Engineer: The target is a DUF2258 domain-containing protein from unclassified Candidatus Hadarchaeia, possibly a single domain of it, and the binder is a nanobody.

Target sequence: MDITEFIGRSVNAPKFLGTLERQGWFVSYTILLAEKHVEDPEGKRIVVAVVLLGDYLWNIQTIRFEEVVYGAERTRRKKLENPPPEIAEKILEEIKHAFERAKELPDHIKKRLEEFKAQTATEAGSF

Starting nanobody: DVQLQASGGGSVQAGGSLRLSCVASQNIDDFRAMGWYRQVPGSQRERVALILLDREIYAGSVEGRFTISRDNAKNSIYLQMNNLKPEDSAVYYCRAFLFGEYWGQGTQVTVSS

Modelled complex:
């Protein structure tokens, strides 16, 4: 399962984020975001992995990589379309582990998912 | 520490417009989220609009009427509030998320009938 196969899937957000936090991720429970800074193999730059969950369905909405870009007066983060494979593989393993620990959903999220699917199916059936 | 300064509040008749501004003390390129919350006395602060990563998220009650935007060069975000209603009256706070959560001072918005 690659990183893109997690997109859209709901998790138990406290368990998912808590598992990532124990793996060394920085986590915000307020906006349901986790990030991890990883030095590339040559040690010349920092790659940032970012995971975002939706606050209604607790669905994984974003998994992306960034690189830290150092300027003379400001540091920026830039999207990184092709992260180093060894970093991507390690990050994938950590996300997969957290997903497996958090894939059993609490009842209130199951209910929201059922309601969302019913509403979406009705709207798609109307022309 | 991140310091946030909100401005642009005021009084306006229903149907009018206001634009709020929030200036950060540092580079907002690094912020994961920035946005606006509002509070009436006796209630909890509620999220009005948020830029989360590259996405804009609005409360249902303001969608279509309010627009959040950012200008990274000025370290600022804005809330354009159109077609204002009396129920939009509140103290509006800007909020930012980096590796911590930060609040600005509130700015009062009052909408008269």
């Amino acid at each position: 399962m690659d990183i893109t196969e997690f997109i859209g899937r709901s998790v138990n957000a406290p368990k998912f984020l808590g598992t990532l936090e124990r793996q060394g991720w920085f986590v915000s429970y307020t906006i349901l975001l986790a990030e991890k800074h990883v030095e590339d193999p040559e040690g010349k730059r920092i790659v940032v992995a970012v995971v975002l969950l939706g606050d209604y369905l607790w669905n994984i909405q974003t998994i992306r990589f960034e690189e830290v870009v150092y300027g003379a007066e400001r540091t920026r983060r830039k999207k990184l379309e092709n992260p180093p494979p060894e970093i991507a593989e390690k990050i994938l393993e950590e996300i997969k582990h957290a997903f497996e620990r958090a894939k059993e959903l609490p009842d209130h999220i199951k209910k929201r998912l059922e309601e969302f699917k019913a509403q979406t199916a009705t709207e798609a059936g109307s022309f | 520490d991140v310091q946030l300064q909100a401005s642009g509040g005021g009084s306006v008749q229903a149907g009018g417009s206001l634009r709020l501004s929030c200036v950060a003390s540092q580079n907002i390129d690094d912020f994961r989220a920035m946005g606006w919350y509002r509070q009436v006395p006796g209630s909890q602060r509620e999220r009005v609009a948020l830029i989360l990563l590259d996405r804009e998220i609005y409360a249902g009650s303001v969608e279509g009427r309010f627009t959040i935007s950012r200008d990274n060069a000025k370290n600022s975000i804005y809330l354009q509030m159109n077609n204002l209603k009396p129920e939009d009256s509140a103290v509006y706070y800007c909020r930012a998320f980096l590796f911590g959560e930060y609040w600005g001072q509130g700015t009062q918005v009052t909408v008269s009938s």

How does it sit?

Analyst: All structures and binding effects here are computed predictions, not measurements. With each chain numbered sequentially, the nanobody lies across the target's strands and adjoining loops. CDR1 meets target Arg74, Glu35 and Glu66; CDR2 covers target Leu33, Val50, Leu52 and Arg64; and CDR3 rests on target Phe26, Thr30 and Ile31. Each step is compared with the reference, the best design so far.

Engineer: The first step swaps Leu98→Ala and Phe99→Arg in the binder's CDR3. Leu98 has no lasting contact, while Phe99 packs on target Phe26 and Glu35. Gain or loss?

Analyst: A large predicted gain, and this becomes the reference. Ala98 makes no steady contact either, and Arg99 keeps only target Phe26. Binder Asp30 now meets target Arg77. A positive charge may suit the neighborhood of target Glu35, but no salt bridge appears, and neither swap can be credited alone.

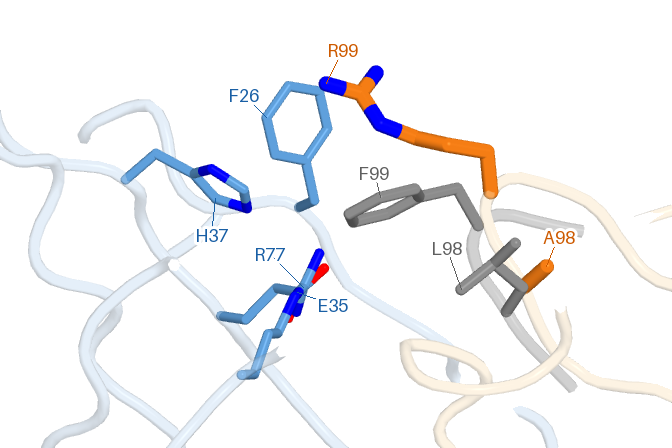
Phe99→Arg and Leu98→Ala near target Phe26, Glu35, His37 and Arg77, with old side chains gray, new ones orange and target residues blue. Here and below, any dashes link polar atoms that lie close in one sampled model; only those that persist from model to model count as bonds in the text.

Engineer: Next come Asp29→Glu in CDR1 and Asp54→Arg in CDR2. The aspartates form salt bridges with target Arg74 and Arg64, respectively. Does this improve or spoil binding?

Analyst: It is predicted to spoil it badly. The variant has no trustworthy pose, so its contacts are unknown. Repulsion between binder Arg54 and target Arg64 is plausible, though the longer Glu29 could contribute.

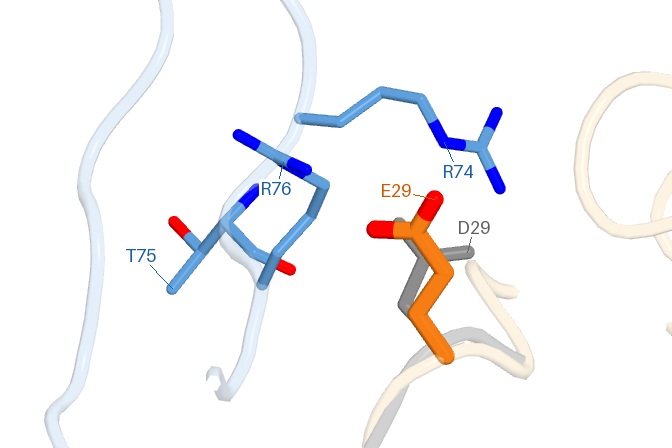
Asp29→Glu near target Arg74, Thr75 and Arg76, with the variant laid onto the earlier design's pose.

Engineer: In CDR3, take Arg95→Leu and Arg99→Lys. Arg95 grazes target Thr30, and Arg99 lies against target Phe26. Does the pair compromise binding?

Analyst: No, it's a predicted improvement and the new reference. Leu95 packs on target Thr30 and Ile31, and Lys99 on target Phe26 and His37. Binder Tyr37 and Leu50 also settle onto that Thr30–Ile31 loop, and binder Asp30 gains a backbone hydrogen bond to target Arg77. Leucine probably suits the loop's nonpolar surface better than a charged side chain does.

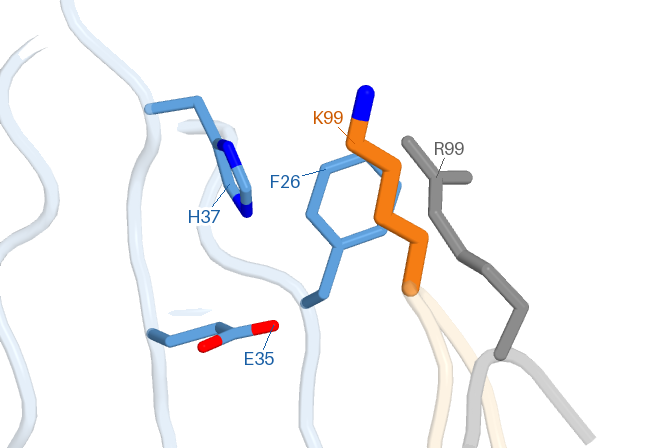
Arg99→Lys beside target Phe26, Glu35 and His37.

Engineer: Now Asp29→Glu goes with Leu52→Tyr in CDR2. Asp29 pairs with target Arg74, and binder Leu52 touches target Ile31, Leu33 and Leu52. Is binding raised, lowered or preserved?

Analyst: Sharply lowered, in the prediction. Glu29 bridges to target Arg74 and Arg76, while Tyr52 packs on target Leu33 and Val50 and hydrogen-bonds to target Glu35. But the pose shifts, and binder Asp30 loses its backbone bond. Tyrosine may be too bulky for leucine's hydrophobic seat.

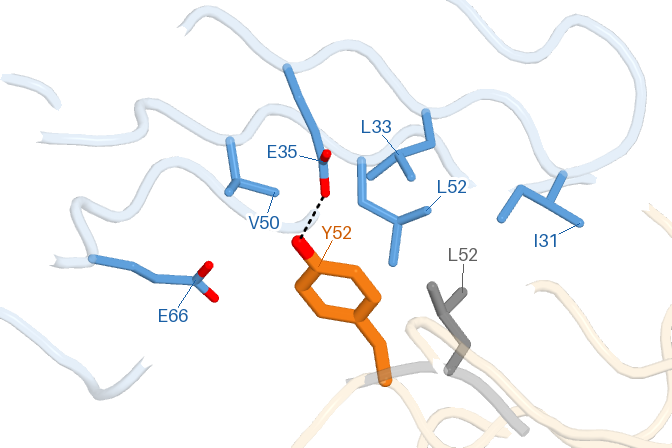
Leu52→Tyr among target Ile31, Leu33, Glu35, Val50, Leu52 and Glu66.

Engineer: What about Asp29→Leu with Leu50→Phe in CDR2? Asp29 has its salt bridge to target Arg74, and Leu50 rests on target Ile31. A gain or a loss?

Analyst: A predicted loss. Phe50 keeps the contact with target Ile31. Leu29 still leans on target Arg74 but cannot pair with its charge, which is the likelier cost. Binder Asp30's backbone bond also goes.

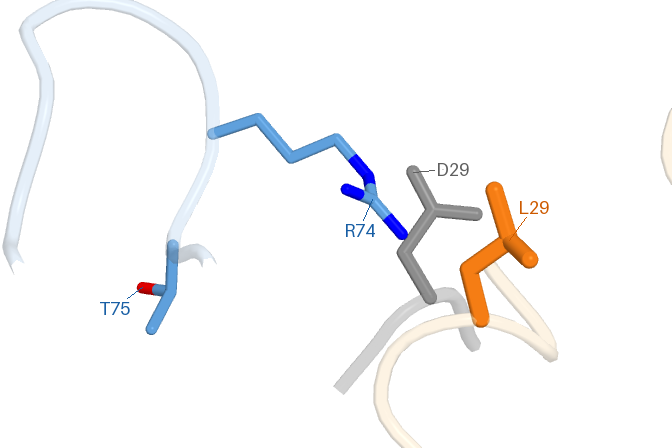
Asp29→Leu next to target Arg74 and Thr75.

Engineer: Consider Arg32→Ala in CDR1 and Leu53→Phe in CDR2. Arg32 bridges to target Glu35 and Glu66 and packs on target Leu33 and the like-charged Arg77. Leu53 touches target Arg64. Do these improve or spoil things?

Analyst: Neither, by the prediction, so the reference stays. Ala32 only brushes the surface, while Phe53 spreads over target Val50, Arg64 and Glu66. Losing two salt bridges costs surprisingly little. Relief from repulsion by target Arg77, or the added packing, may compensate.

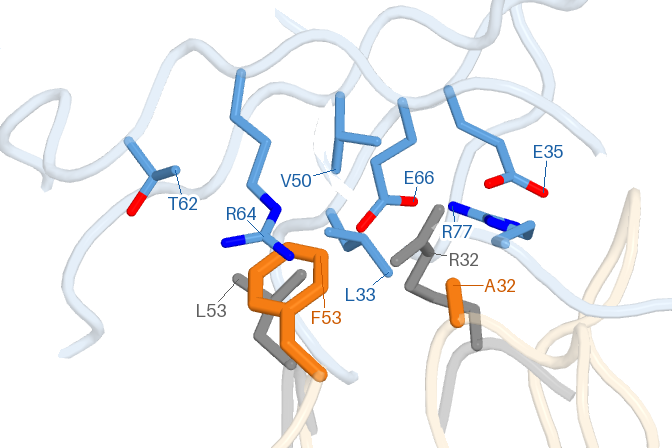
Arg32→Ala and Leu53→Phe with target Leu33, Glu35, Val50, Arg64, Glu66 and Arg77.

Engineer: The next swaps are Leu95→Arg and Lys99→Gly. Leu95 covers target Thr30 and Ile31, and Lys99 covers target Phe26 and His37. Do they compromise binding?

Analyst: Yes, severely, as modelled. Arg95 hardly reaches target Thr30, and Gly99 hardly reaches target Phe26. Binder Phe97 also slips off target Val27 and Leu33. Weaker packing on both sides of CDR3 probably explains it.

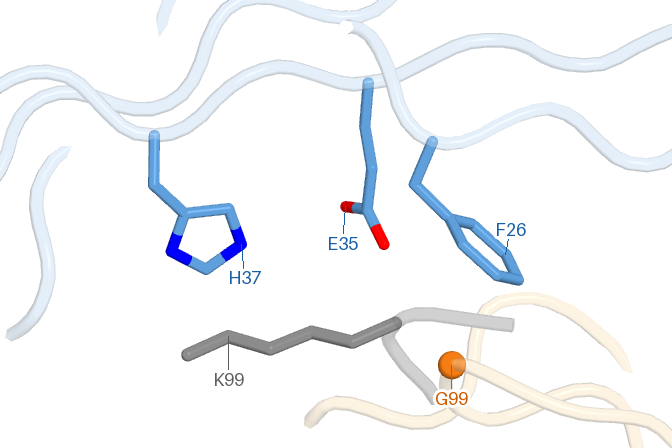
Lys99→Gly near target Phe26, Glu35 and His37.

Engineer: Suppose Lys99→Gly comes with Phe31→Arg in CDR1. Lys99 lies on target Phe26 and His37, and Phe31's backbone hydrogen-bonds to target Arg77. Raised, lowered or preserved?

Analyst: Predicted binding is much lower. Arg31 holds no steady contact, and Gly99 again just skims target Phe26. Binder Leu95 is intact this time, which adds suspicion to the glycine, though losing a ring that may shape CDR1 could matter too.

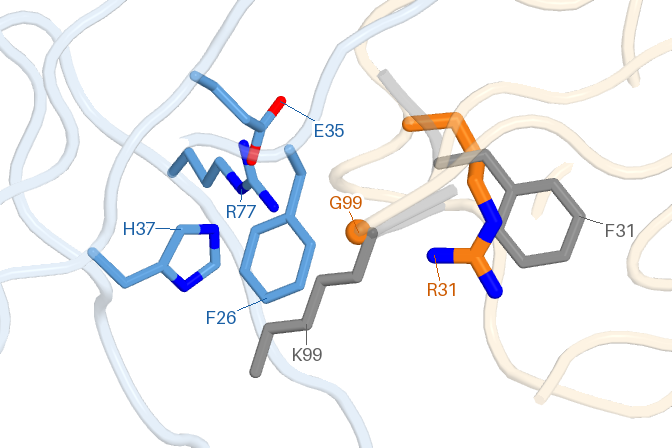
Lys99→Gly and Phe31→Arg with target Phe26, Glu35, His37 and Arg77.

Engineer: Then Leu50→Phe with Glu101→Asp in CDR3. Leu50 touches target Ile31, and Glu101 hydrogen-bonds to target Ser28 and Thr30. Is that a gain or a loss?

Analyst: A predicted wash, leaving the reference in place. Phe50 stays on target Ile31, and Asp101 keeps both hydrogen bonds, so either acid seems to serve. The tolerance of Phe50 here also points toward Asp29→Leu as the cause of the earlier loss.

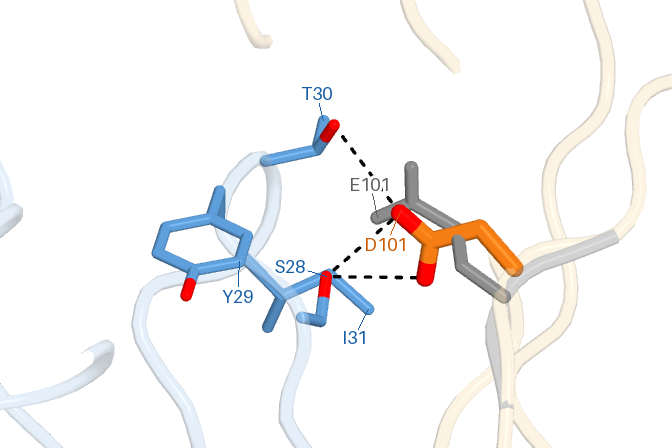
Glu101→Asp beside target Ser28, Tyr29, Thr30 and Ile31.

Engineer: Now Phe31→Trp, Leu52→Tyr and Asp54→Asn together. Phe31 has its backbone bond to target Arg77, binder Leu52 sits on target Ile31, Leu33 and Leu52, and Asp54 grazes target Arg64. Is binding improved or spoiled?

Analyst: Badly spoiled, the prediction says. Trp31 and Asn54 make no lasting contact. Tyr52 again leaves target Ile31 and Leu52 for Val50 and a hydrogen bond to Glu35. That repeat suggests a poor fit, although the other swaps may share the blame.

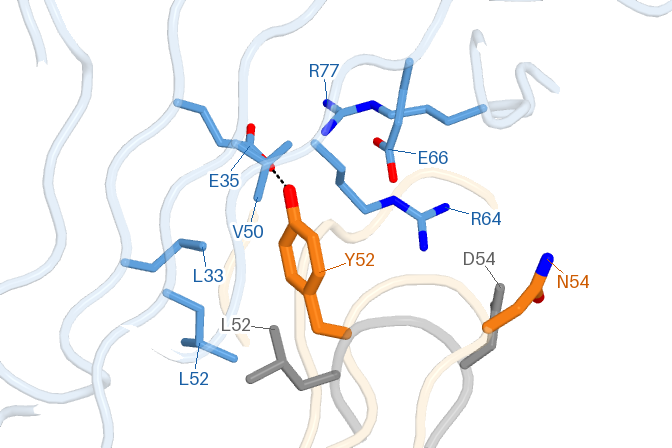
Leu52→Tyr and Asp54→Asn with target Leu33, Glu35, Val50, Leu52, Arg64 and Glu66.

Engineer: Take Asn27→Asp in CDR1, Phe31→Tyr and Leu53→His. Asn27 brushes target Glu73 and Arg74, Phe31's backbone bonds to target Arg77, and Leu53 packs on target Arg64. Is binding compromised?

Analyst: Yes, by a wide computed margin. Asp27 touches target Arg74 without a salt bridge, Tyr31 has no steady contact, and His53 scarcely meets the strands. Every replacement for binder Phe31 loses the backbone bond, so that residue may position the loop, but it is never changed alone.

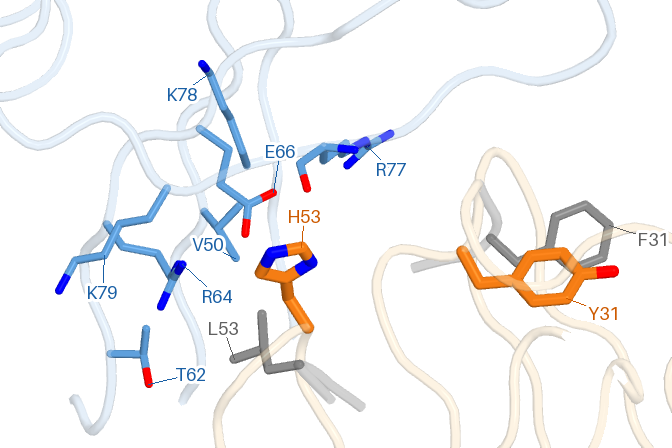
Leu53→His and Phe31→Tyr near target Val50, Arg64, Glu66 and Arg77.

Engineer: Another step combines Ala33→Gly in CDR1 with Leu95→Arg and Lys99→Gly. Ala33 just reaches target Ile31, Leu95 packs on target Thr30 and Ile31, and Lys99 on target Phe26 and His37. Does this raise, lower or preserve binding?

Analyst: It greatly lowers predicted binding. Gly33 loses touch, and Arg95 and Gly99 make only glancing contacts. The CDR3 pair already fares poorly without Gly33, so this says little about position 33.

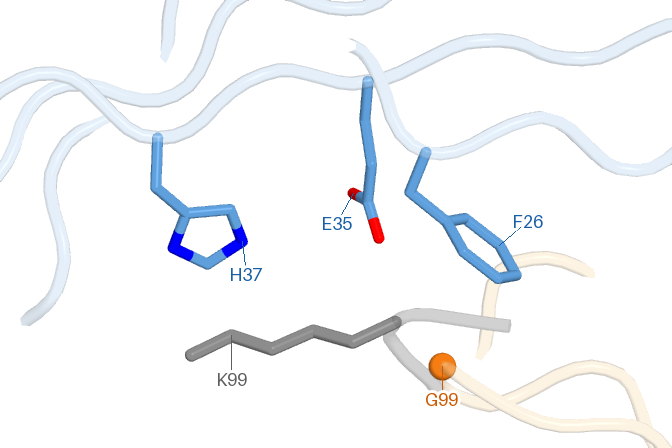
Lys99→Gly alongside target Phe26, Glu35 and His37.

Engineer: Next are Asn27→Trp and Glu101→Tyr. Asn27 lightly touches target Glu73 and Arg74, and Glu101 bonds to target Ser28 and Thr30. Gain or loss?

Analyst: A large predicted loss. Trp27 packs on target Arg74, and Tyr101 hydrogen-bonds to target Ser28 and the Tyr29 backbone, but no longer to Thr30. Binder Phe97 loses target Val27 and Glu35, and binder Lys99 loses target Phe26. The added bulk may push CDR3 out of place.

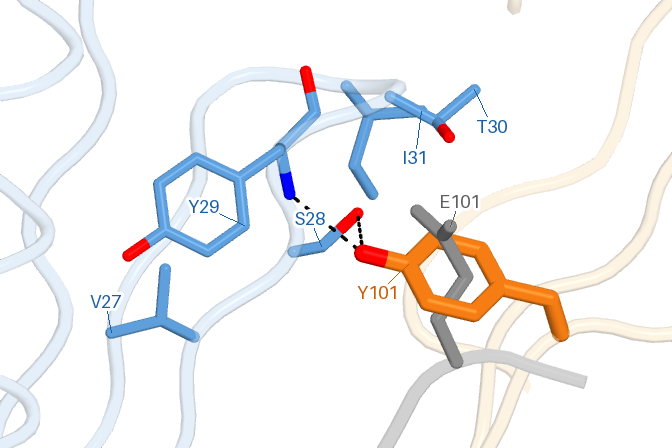
Glu101→Tyr along target Val27, Ser28, Tyr29, Thr30 and Ile31.

Engineer: Within CDR3, take Leu95→Arg, Ala98→Arg and Lys99→Phe. Leu95 rests on target Thr30 and Ile31, Ala98 has no steady partner, and Lys99 rests on target Phe26 and His37. Do they improve or spoil binding?

Analyst: They are expected to spoil it considerably. Arg95 hydrogen-bonds to target Ser28 and Thr30, and Phe99 packs broadly, from target Phe26 to Arg77. However, Arg98 puts a like charge beside target Arg77, and binder Tyr37 and Trp103 leave target Thr30. Those costs may outweigh the new contacts.

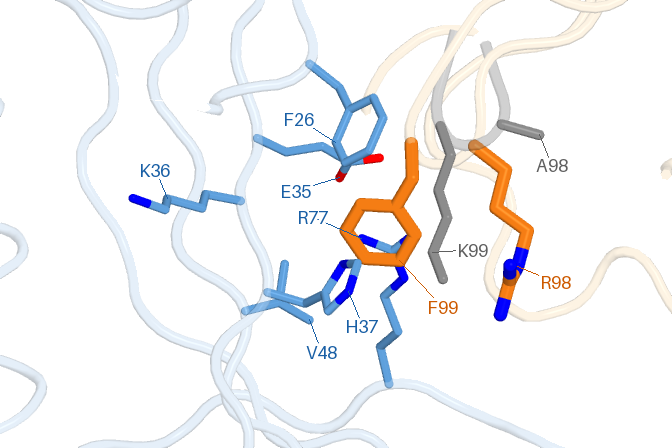
Lys99→Phe and Ala98→Arg with target Phe26, Glu35, His37, Val48 and Arg77.

Engineer: Now Arg32→Ser, Leu50→Arg and Leu52→Ile. Arg32 bridges to target Glu35 and Glu66 while lying against target Arg77. Leu50 touches target Ile31, and binder Leu52 touches target Ile31, Leu33 and Leu52. Does this compromise binding?

Analyst: No, the prediction improves, and this becomes the reference. Ser32 packs on target Leu33 and hydrogen-bonds to target Glu35 and Arg77. Arg50 forms a salt bridge with target Asp55, and Ile52 keeps only target Leu52. Serine plausibly serves both charged neighbors without repelling either, while Arg50 adds a charge pair, but their shares are not separated.

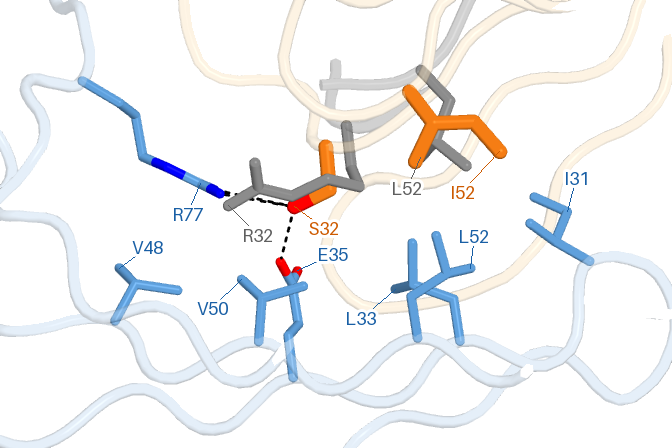
Arg32→Ser and Leu52→Ile among target Ile31, Leu33, Glu35, Val50, Leu52 and Arg77.

Engineer: From there, take Leu53→Tyr and Lys99→His. Leu53 packs on target Val50 and Arg64. Lys99 packs on target Phe26 and His37, and its backbone bonds to target Glu35. Raised, lowered or preserved?

Analyst: Lowered substantially, as computed. Tyr53 adds target Glu66. His99 keeps the packing and bonds to target His37, but loses the backbone bond to target Glu35. That loss, or histidine's weaker charge, may matter, though the contacts don't explain so large a drop.

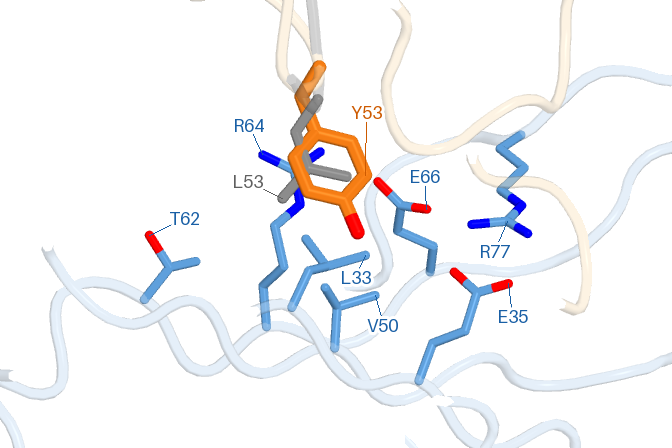
Leu53→Tyr near target Leu33, Val50, Thr62, Arg64 and Glu66.

Engineer: What of Arg50→Gly and Leu53→Phe? Arg50 pairs with target Asp55, and Leu53 sits on target Val50 and Arg64. A gain or a loss?

Analyst: A predicted loss. Gly50 makes no lasting contact, Phe53 adds target Thr62, and binder Ser32 leaves target Leu33. Since Phe53 appears earlier in a neutral step, losing the arginine and its salt bridge is the likelier cause.

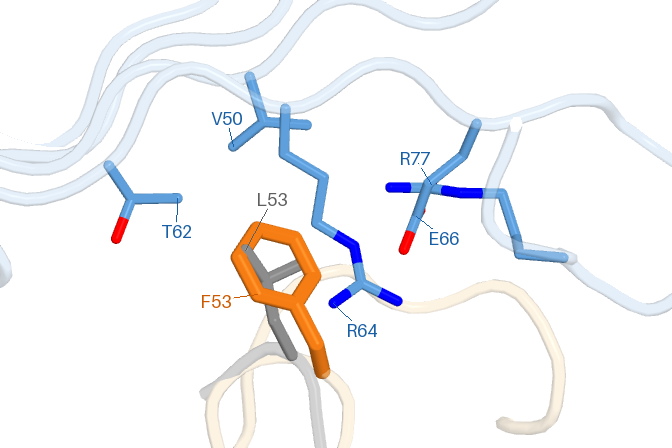
Leu53→Phe with target Val50, Thr62, Arg64, Glu66 and Arg77.

Engineer: Which design is best overall, then?

Analyst: The one carrying Arg32→Ser, Leu50→Arg, Leu52→Ile, Arg95→Leu, Leu98→Ala and Phe99→Lys. It is predicted to bind far better than the start, with a confidently modelled interface.

Final nanobody: DVQLQASGGGSVQAGGSLRLSCVASQNIDDFSAMGWYRQVPGSQRERVARIILDREIYAGSVEGRFTISRDNAKNSIYLQMNNLKPEDSAVYYCLAFAKGEYWGQGTQVTVSS

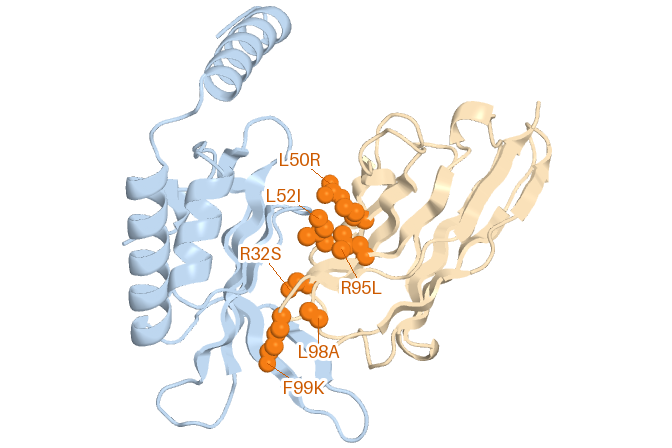
The whole final complex, with the target pale blue, the binder pale orange and side chains that differ from the start as orange spheres.

Engineer: What does this target want from a binder?

Analyst: In the binder's CDR3, the predictions favor leucine at 95 against target Ile31, Phe97 across the strands, a small residue at 98, lysine at 99 over target Phe26 and His37, and an acid at 101 for target Ser28 and Thr30. In CDR1, they favor Asp29 facing target Arg74, Phe31 retained, and a small polar residue at 32 between target Glu35 and Arg77. In CDR2, they favor Arg50 facing target Asp55, with aliphatic side chains at 52 and 53.

They disfavor glycine at binder position 99, tyrosine at 52 or 101, and arginine at 54 or 98, near the target's own arginines. Because the swaps come in groups, these preferences are inferences. Throughout, extra contacts tend not to help when they displace existing packing or backbone bonds.